# A nanobody against a bacterial gamma-glutamylcyclotransferase family protein

The target was a bacterial protein of the gamma-glutamylcyclotransferase family, or possibly one domain of it. The site lay on its beta strands, mainly from residue 80 to residue 98.

Target sequence: MPKVFVYGTLRKGESRSFLLTDCKFLGYAKAKGFLLYNVSSFPGMVPGEGEVIGEVYEIPESLLEKLDKVEDVPNLFRRELIEVVLEDGIGILAYVYLYNKKVDNKLLIPSGDWKDVSKF

Starting nanobody: QVQLVESGGGSVQAGGSLRLSCAASGKTSSIYVMGWFRQAPGKEREGVAALITSNGRTYYADSVKGRFTVSLDNAKNTVYLQMNSLKPEDTALYYCAALTDPSGAISKPDAYGYWGQGTQVTVSA

Structure prediction before any mutation:
């Protein structure tokens, strides 16, 4: 079953978390080599010198295809395979939805953690 | 079915360079990650470098960062390991491996289903 790394509205307690209700949570993870930006009511993850905090779920392939539509692939986001590092230090493969539009440098989330923004 | 053949090993003095090659054949479209591993005498096999075939992203062990570079030639189905600033501690049997299960941990040898025979690298002081 594919794994997905989620860093924004799909995370536990976020607006779209219901899409993952029946999926196995594998743990918290970090994606090195990426930056996180506030876009509007959602974050965008892009390549860069940084680290993004997120969650890994094991999902059926049919749900992965549904998420592609939810994320407006390939227009708003693109799906890529990356390494993410679990809390125990193990690096695993996971799909991620990378942001495909321009980001505003002033909206960088320095911690790489959407939870620091979405609380408010 | 995937077959992997390494080449380019040899002996070199410390500070030297070597380039290893790994030619992949068979169902190469099923490969998610090409990995390089090494095993020194009396030690466990350890991860050196990995490349995700779909996007070219690379990952390195801390001990080789800045010295080793992994790359892929898609036209030849060949992955390379450029090894610069070699140290005696780099002496080992080097293996190419292919990960075909997308759920596997890329740093773990057990996740890789296909292996080459290995090529010896010896670095003298």

Residues are numbered sequentially along each chain, without an antibody numbering scheme. All structures and binding effects here were computed rather than measured, and they may be mistaken. Each candidate was built from the best design so far, the baseline, and compared with it.

## CDR2 and the neighboring CDR3 loop

The first candidate, with phenylalanine in place of the binder's Ser54, was a much poorer predicted binder. Serine had only grazed the target's Leu81, and the variant had no reliable modelled pose. A large ring may have been hard to accommodate where a small polar group had been.

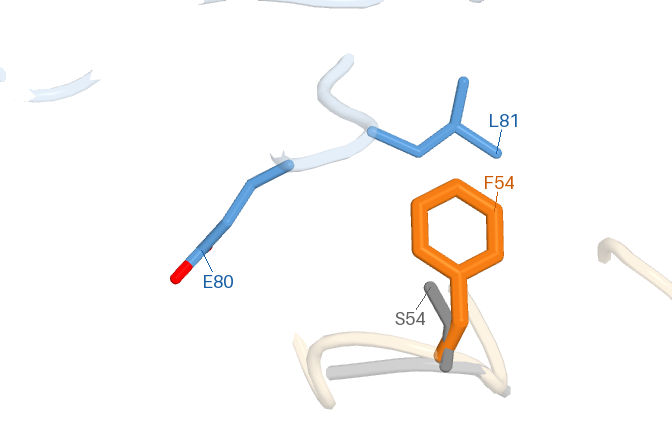
Phenylalanine in place of Ser54, laid onto the baseline's pose near target Glu80 and Leu81, with the old side chain gray, the new one orange and target residues blue. Only one of the repeated predictions is pictured each time, with dashes for its possible hydrogen bonds; the description keeps to bonds found in a majority of the models.

Aspartate in place of the binder's Asn55 was computed to be strongly unfavorable. Asparagine had hydrogen-bonded to the backbone of target Leu81, whereas the variant could not be placed with confidence. Aspartate has nearly the same shape but lacks the amide's hydrogen-bond donor, and its charge may also have been repelled by the target's Glu80.

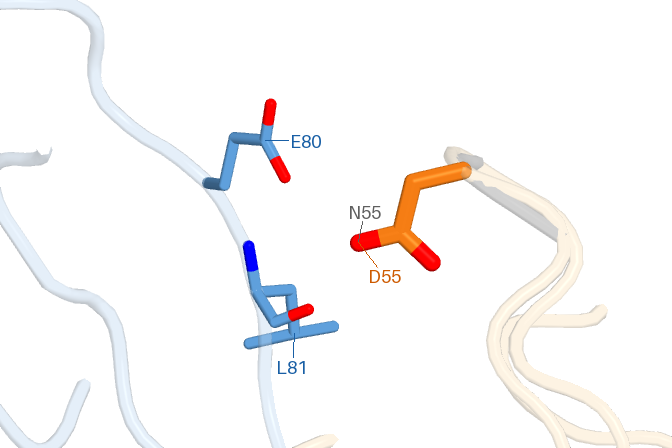
Aspartate in place of Asn55, laid onto the baseline's pose beside target Glu80 and Leu81.

Methionine in place of Ile52, tryptophan in place of Ser103 and leucine in place of Ala105 together gave a far poorer predicted binder. Ile52 had rested against target Leu81, Ile82 and Leu93, the backbone of Ser103 had hydrogen-bonded to target Lys3, and Ala105 had brushed target residues 90 to 92. No dependable pose emerged. Added bulk in CDR3 or disturbed packing in CDR2 could have been responsible.

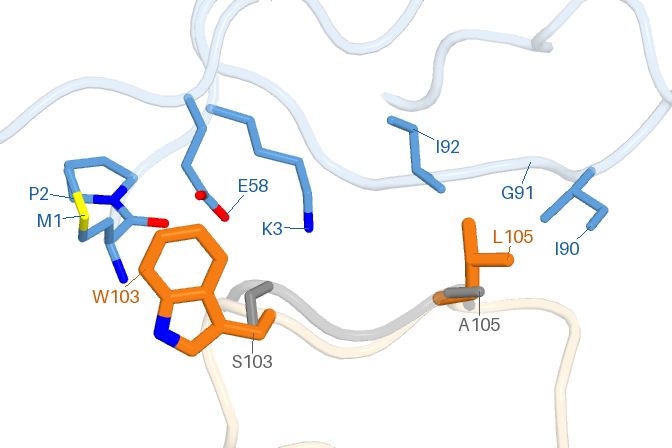
Tryptophan in place of Ser103 and leucine in place of Ala105, laid onto the baseline's pose near target Lys3, Ile90, Gly91 and Ile92.

Threonine in place of the binder's Asn55 was computed to be unfavorable, and its pose was uncertain. Threonine can donate a hydrogen bond, but its shorter, branched side chain may not have reached the backbone of target Leu81. Together with the aspartate result, this suggested that both the reach and the chemistry of the amide mattered.

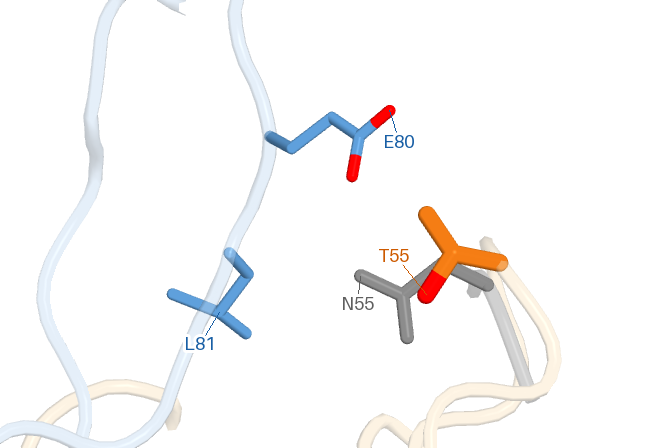
Threonine in place of Asn55, with target Glu80 and Leu81.

A candidate with glutamine in place of Arg57 was a much poorer predicted binder. Arginine had lain against the target's Phe34 and formed a salt bridge with its Glu80. Glutamine, which yielded no trustworthy pose, offers neither a charge nor much nonpolar surface, so it probably substituted for neither interaction.

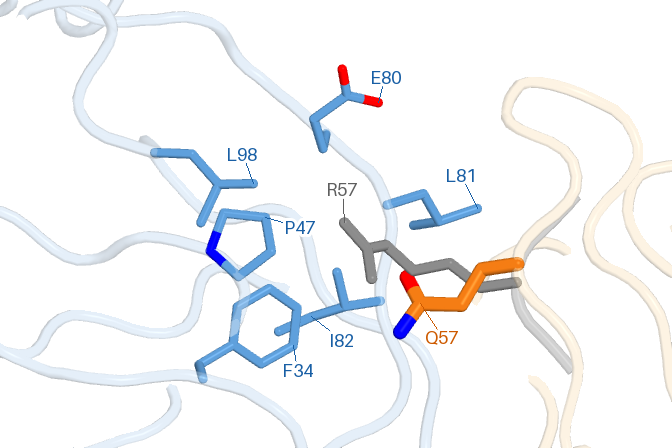
Glutamine in place of Arg57, with target residues including Phe34, Glu80 and Ile82.

Phenylalanine in place of the binder's Ala105 was computed to be highly unfavorable, leaving the complex without a convincing pose. Alanine had made only glancing contact with target Ile90, Gly91 and Ile92. Light contact need not mean spare room, and both this ring and the earlier leucine may have been too large.

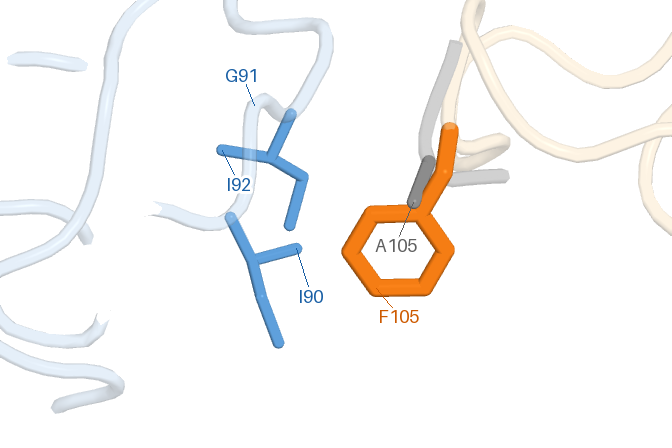
Phenylalanine in place of Ala105, beside target Ile90, Gly91 and Ile92.

With proline in place of Tyr59, the nanobody was a far poorer predicted binder. Tyrosine had leaned on target Glu83 and hydrogen-bonded to its backbone. Proline has neither the aromatic ring nor the hydroxyl, and it may also have distorted the binder's own strand. No reliable pose was found.

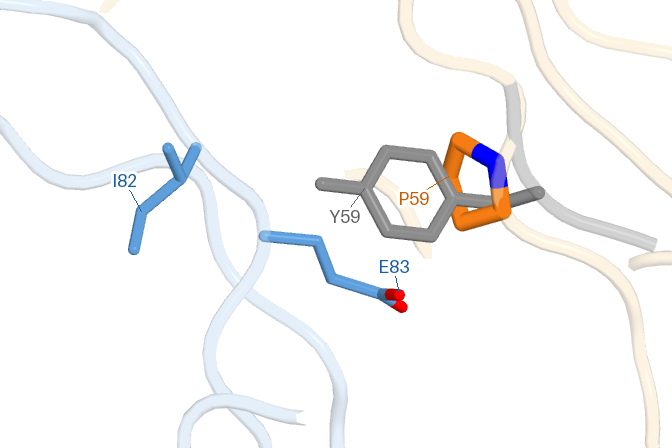
Proline in place of Tyr59, near target Ile82 and Glu83.

## CDR3 opposite Glu83

Arginine in place of the binder's Ser107 was computed to be strongly favorable. Serine had scarcely reached target Gly91, while arginine lay against target Glu83 and formed a salt bridge with it. Elsewhere, the binder's Ser103 gained another hydrogen bond to Lys3, Ile106 lost its backbone bond to Gly91, and Lys108 lost its packing on Ile90. The new charge pair apparently outweighed those losses, and this candidate became the baseline.

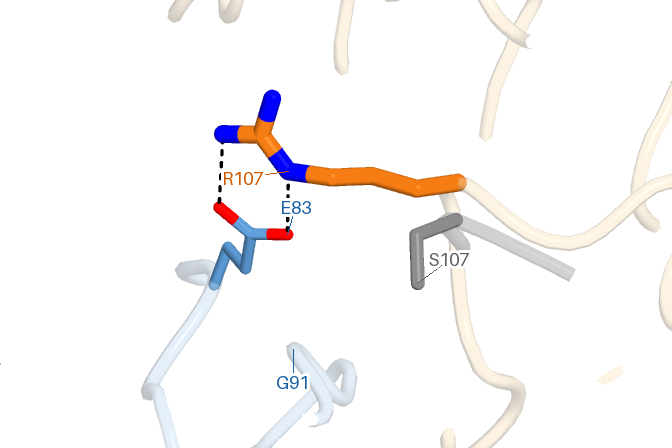
Arginine in place of Ser107, with target Glu83 and Gly91.

Isoleucine in place of Arg107 made a much poorer predicted binder, with no dependable pose. A short, branched hydrocarbon cannot form a salt bridge with target Glu83. The result supported the inference that this position benefited from a long, positive side chain.

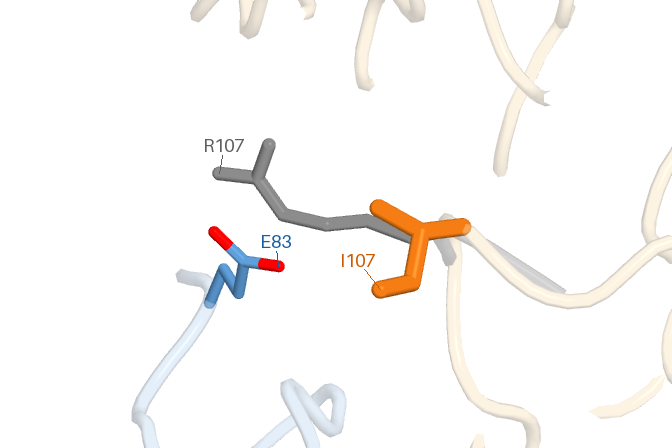
Isoleucine in place of Arg107, opposite target Glu83.

## CDR2 over the surface around Phe34

Tryptophan in place of Arg57, aspartate in place of Tyr59 and tyrosine in place of Leu99 were jointly computed to be very unfavorable. In the baseline, Arg57 had packed against target Phe34, Tyr59 had held Glu83, and Leu99 had just touched Leu93. The variant's pose was uncertain. Trading Tyr59 for an acid near Glu83 was a plausible cause, but the three effects could not be separated.

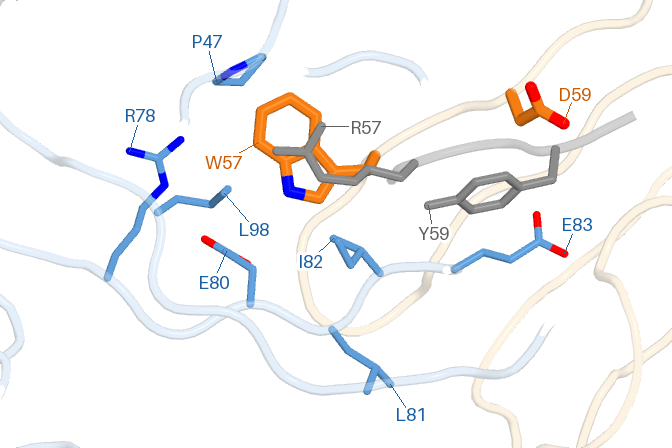
Tryptophan in place of Arg57 and aspartate in place of Tyr59, near target Glu80, Ile82, Glu83 and Leu98.

The candidate with phenylalanine in place of Arg57 was a better predicted binder and became the baseline. By this stage arginine had lost its salt bridge to target Glu80 and packed only against Phe34. The ring kept that contact and added target Pro47, Ile82 and Leu98, although the binder's Ser103 gave up its extra hydrogen bond to Lys3. Covering this hydrophobic patch probably explained the gain, and glutamine would have been ill suited to it.

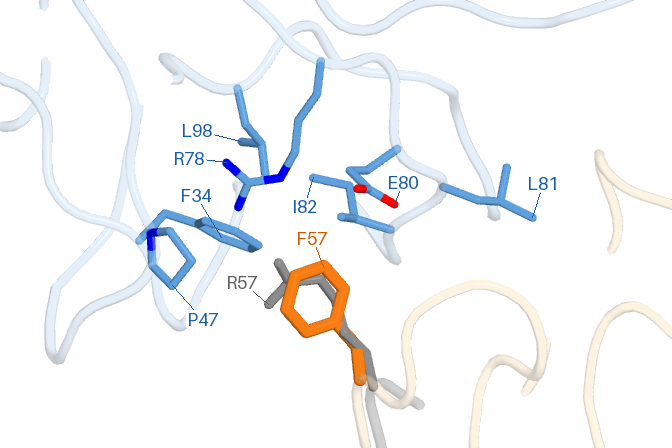
Phenylalanine in place of Arg57, among target Phe34, Pro47, Ile82 and Leu98.

## The loops around Leu93

Valine in place of the binder's Gly104 was computed to be unfavorable. Glycine had formed a backbone-to-backbone hydrogen bond with target Leu93. Valine lacked that bond and only skimmed Ile92 and Leu93, while the binder's Ile52 also lost contact with Leu93. Glycine's small size and flexibility had probably let the loop approach the strand closely.

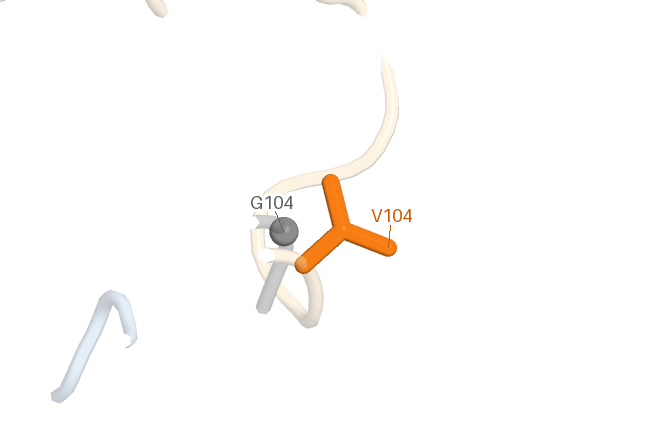
Valine in place of Gly104, with no target residue close enough to be drawn.

Leucine in place of Tyr32, glycine in place of Ser103 and leucine in place of Ile106 produced a better predicted binder, and all three were carried forward. Leu32, in CDR1, kept the contact with target Leu81 and added Leu93. Gly103 lost serine's packing against target Lys3 but retained the backbone hydrogen bond. Leu106 kept target Glu83 and Leu93, added Ile92, and restored the backbone bond to Gly91. Closer fitting to the strand was a likely explanation, though no single replacement could be credited.

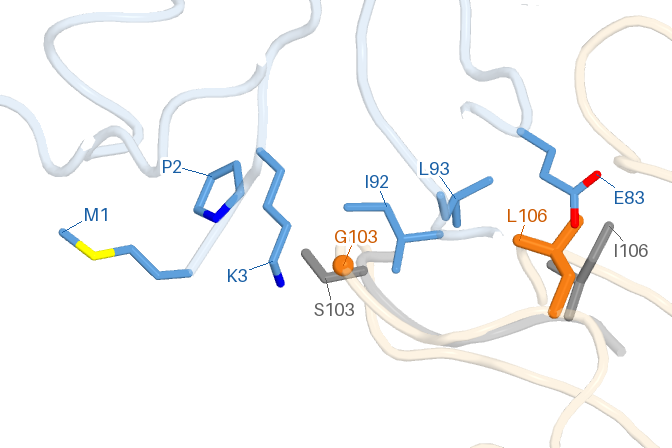
Leucine in place of Ile106 and glycine in place of Ser103, with target Lys3, Glu83, Ile92 and Leu93.

## Contacts across the interface

Aspartate in place of Asn55, tyrosine in place of Phe57 and lysine in place of Arg107 were together computed to be strongly unfavorable. Asn55 had hydrogen-bonded to target Glu80 and the Leu81 backbone, Phe57 had covered Phe34, Ile82 and Leu98, and Arg107 had paired with Glu83. No credible pose remained. Aspartate alone had already been very unfavorable in the predictions, so this candidate said little about tyrosine or lysine.

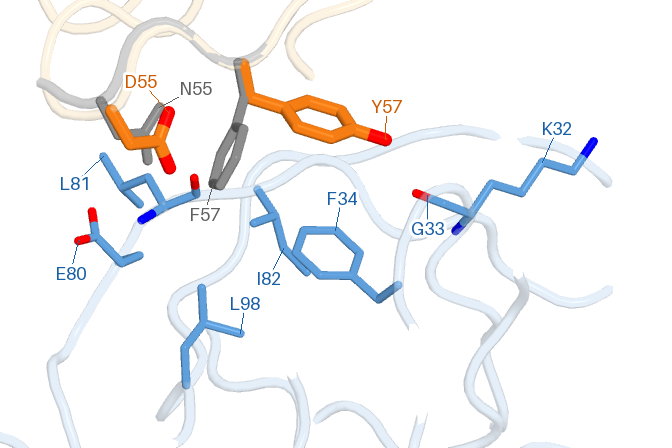
Tyrosine in place of Phe57 and aspartate in place of Asn55, laid onto the baseline's pose near target Phe34, Glu80, Leu81 and Ile82.

Alanine in place of Val33, arginine in place of Phe57 and valine in place of Leu106 gave a far poorer predicted binder. Ala33 hardly reached target Leu93, against which valine had packed. Arg57 kept Phe34 and Ile82 and formed a salt bridge with Glu80, but lost Leu98 and sat near the target's like-charged Arg78. Val106 kept Glu83 and Leu93 but lost Ile92 and the bond to Gly91. The binder's Leu32 and Gly103 also lost their contacts with Leu93 and Lys3, respectively. One salt bridge apparently could not offset this widespread loosening.

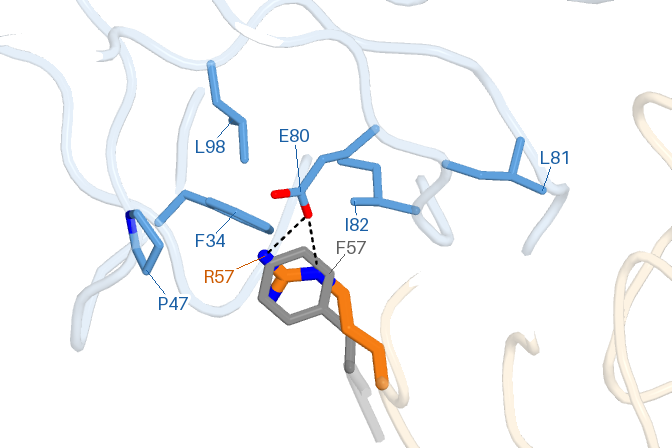
Arginine in place of Phe57, with target Phe34, Glu80, Ile82 and Leu98.

## The whole binding site

The best design carried Leu32, Phe57, Gly103, Leu106 and Arg107. It was a far better predicted binder than the starting nanobody, and its interface was modelled with confidence.

Final nanobody: QVQLVESGGGSVQAGGSLRLSCAASGKTSSILVMGWFRQAPGKEREGVAALITSNGFTYYADSVKGRFTVSLDNAKNTVYLQMNSLKPEDTALYYCAALTDPGGALRKPDAYGYWGQGTQVTVSA

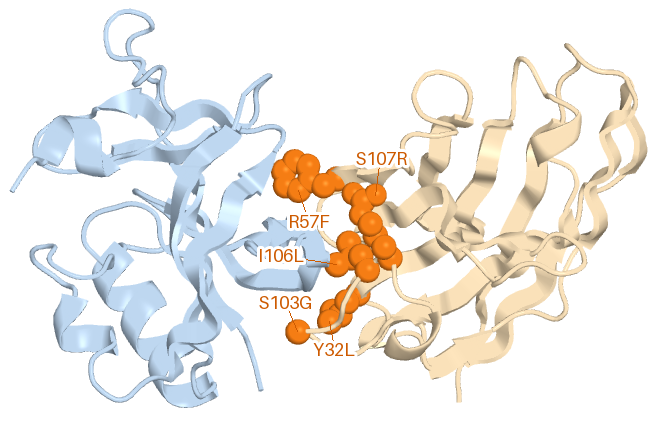
The whole final complex, with the target pale blue, the binder pale orange and the side chains that differ from the start as orange spheres.

The predictions favored hydrophobic packing held in register by hydrogen bonds to the target's backbone. The binder's Leu32, Val33, Ile52 and Leu106 supplied aliphatic side chains around target Leu93, while Phe57 covered Phe34, Ile82 and Leu98. The preferred polar groups were an amide at binder position 55 for Glu80 and the Leu81 backbone, and tyrosine at 59 and arginine at 107 for Glu83. Glycines at 103 and 104, with Leu106, provided backbone bonds to target Lys3, Leu93 and Gly91.

The predictions argued against bulky rings at binder positions 54 and 105, aspartate or threonine at 55, glutamine at 57, proline at 59, valine at 104 and isoleucine at 107. Shrinking the side chains at 33 and 106 also looked risky, though it was tested only in combination.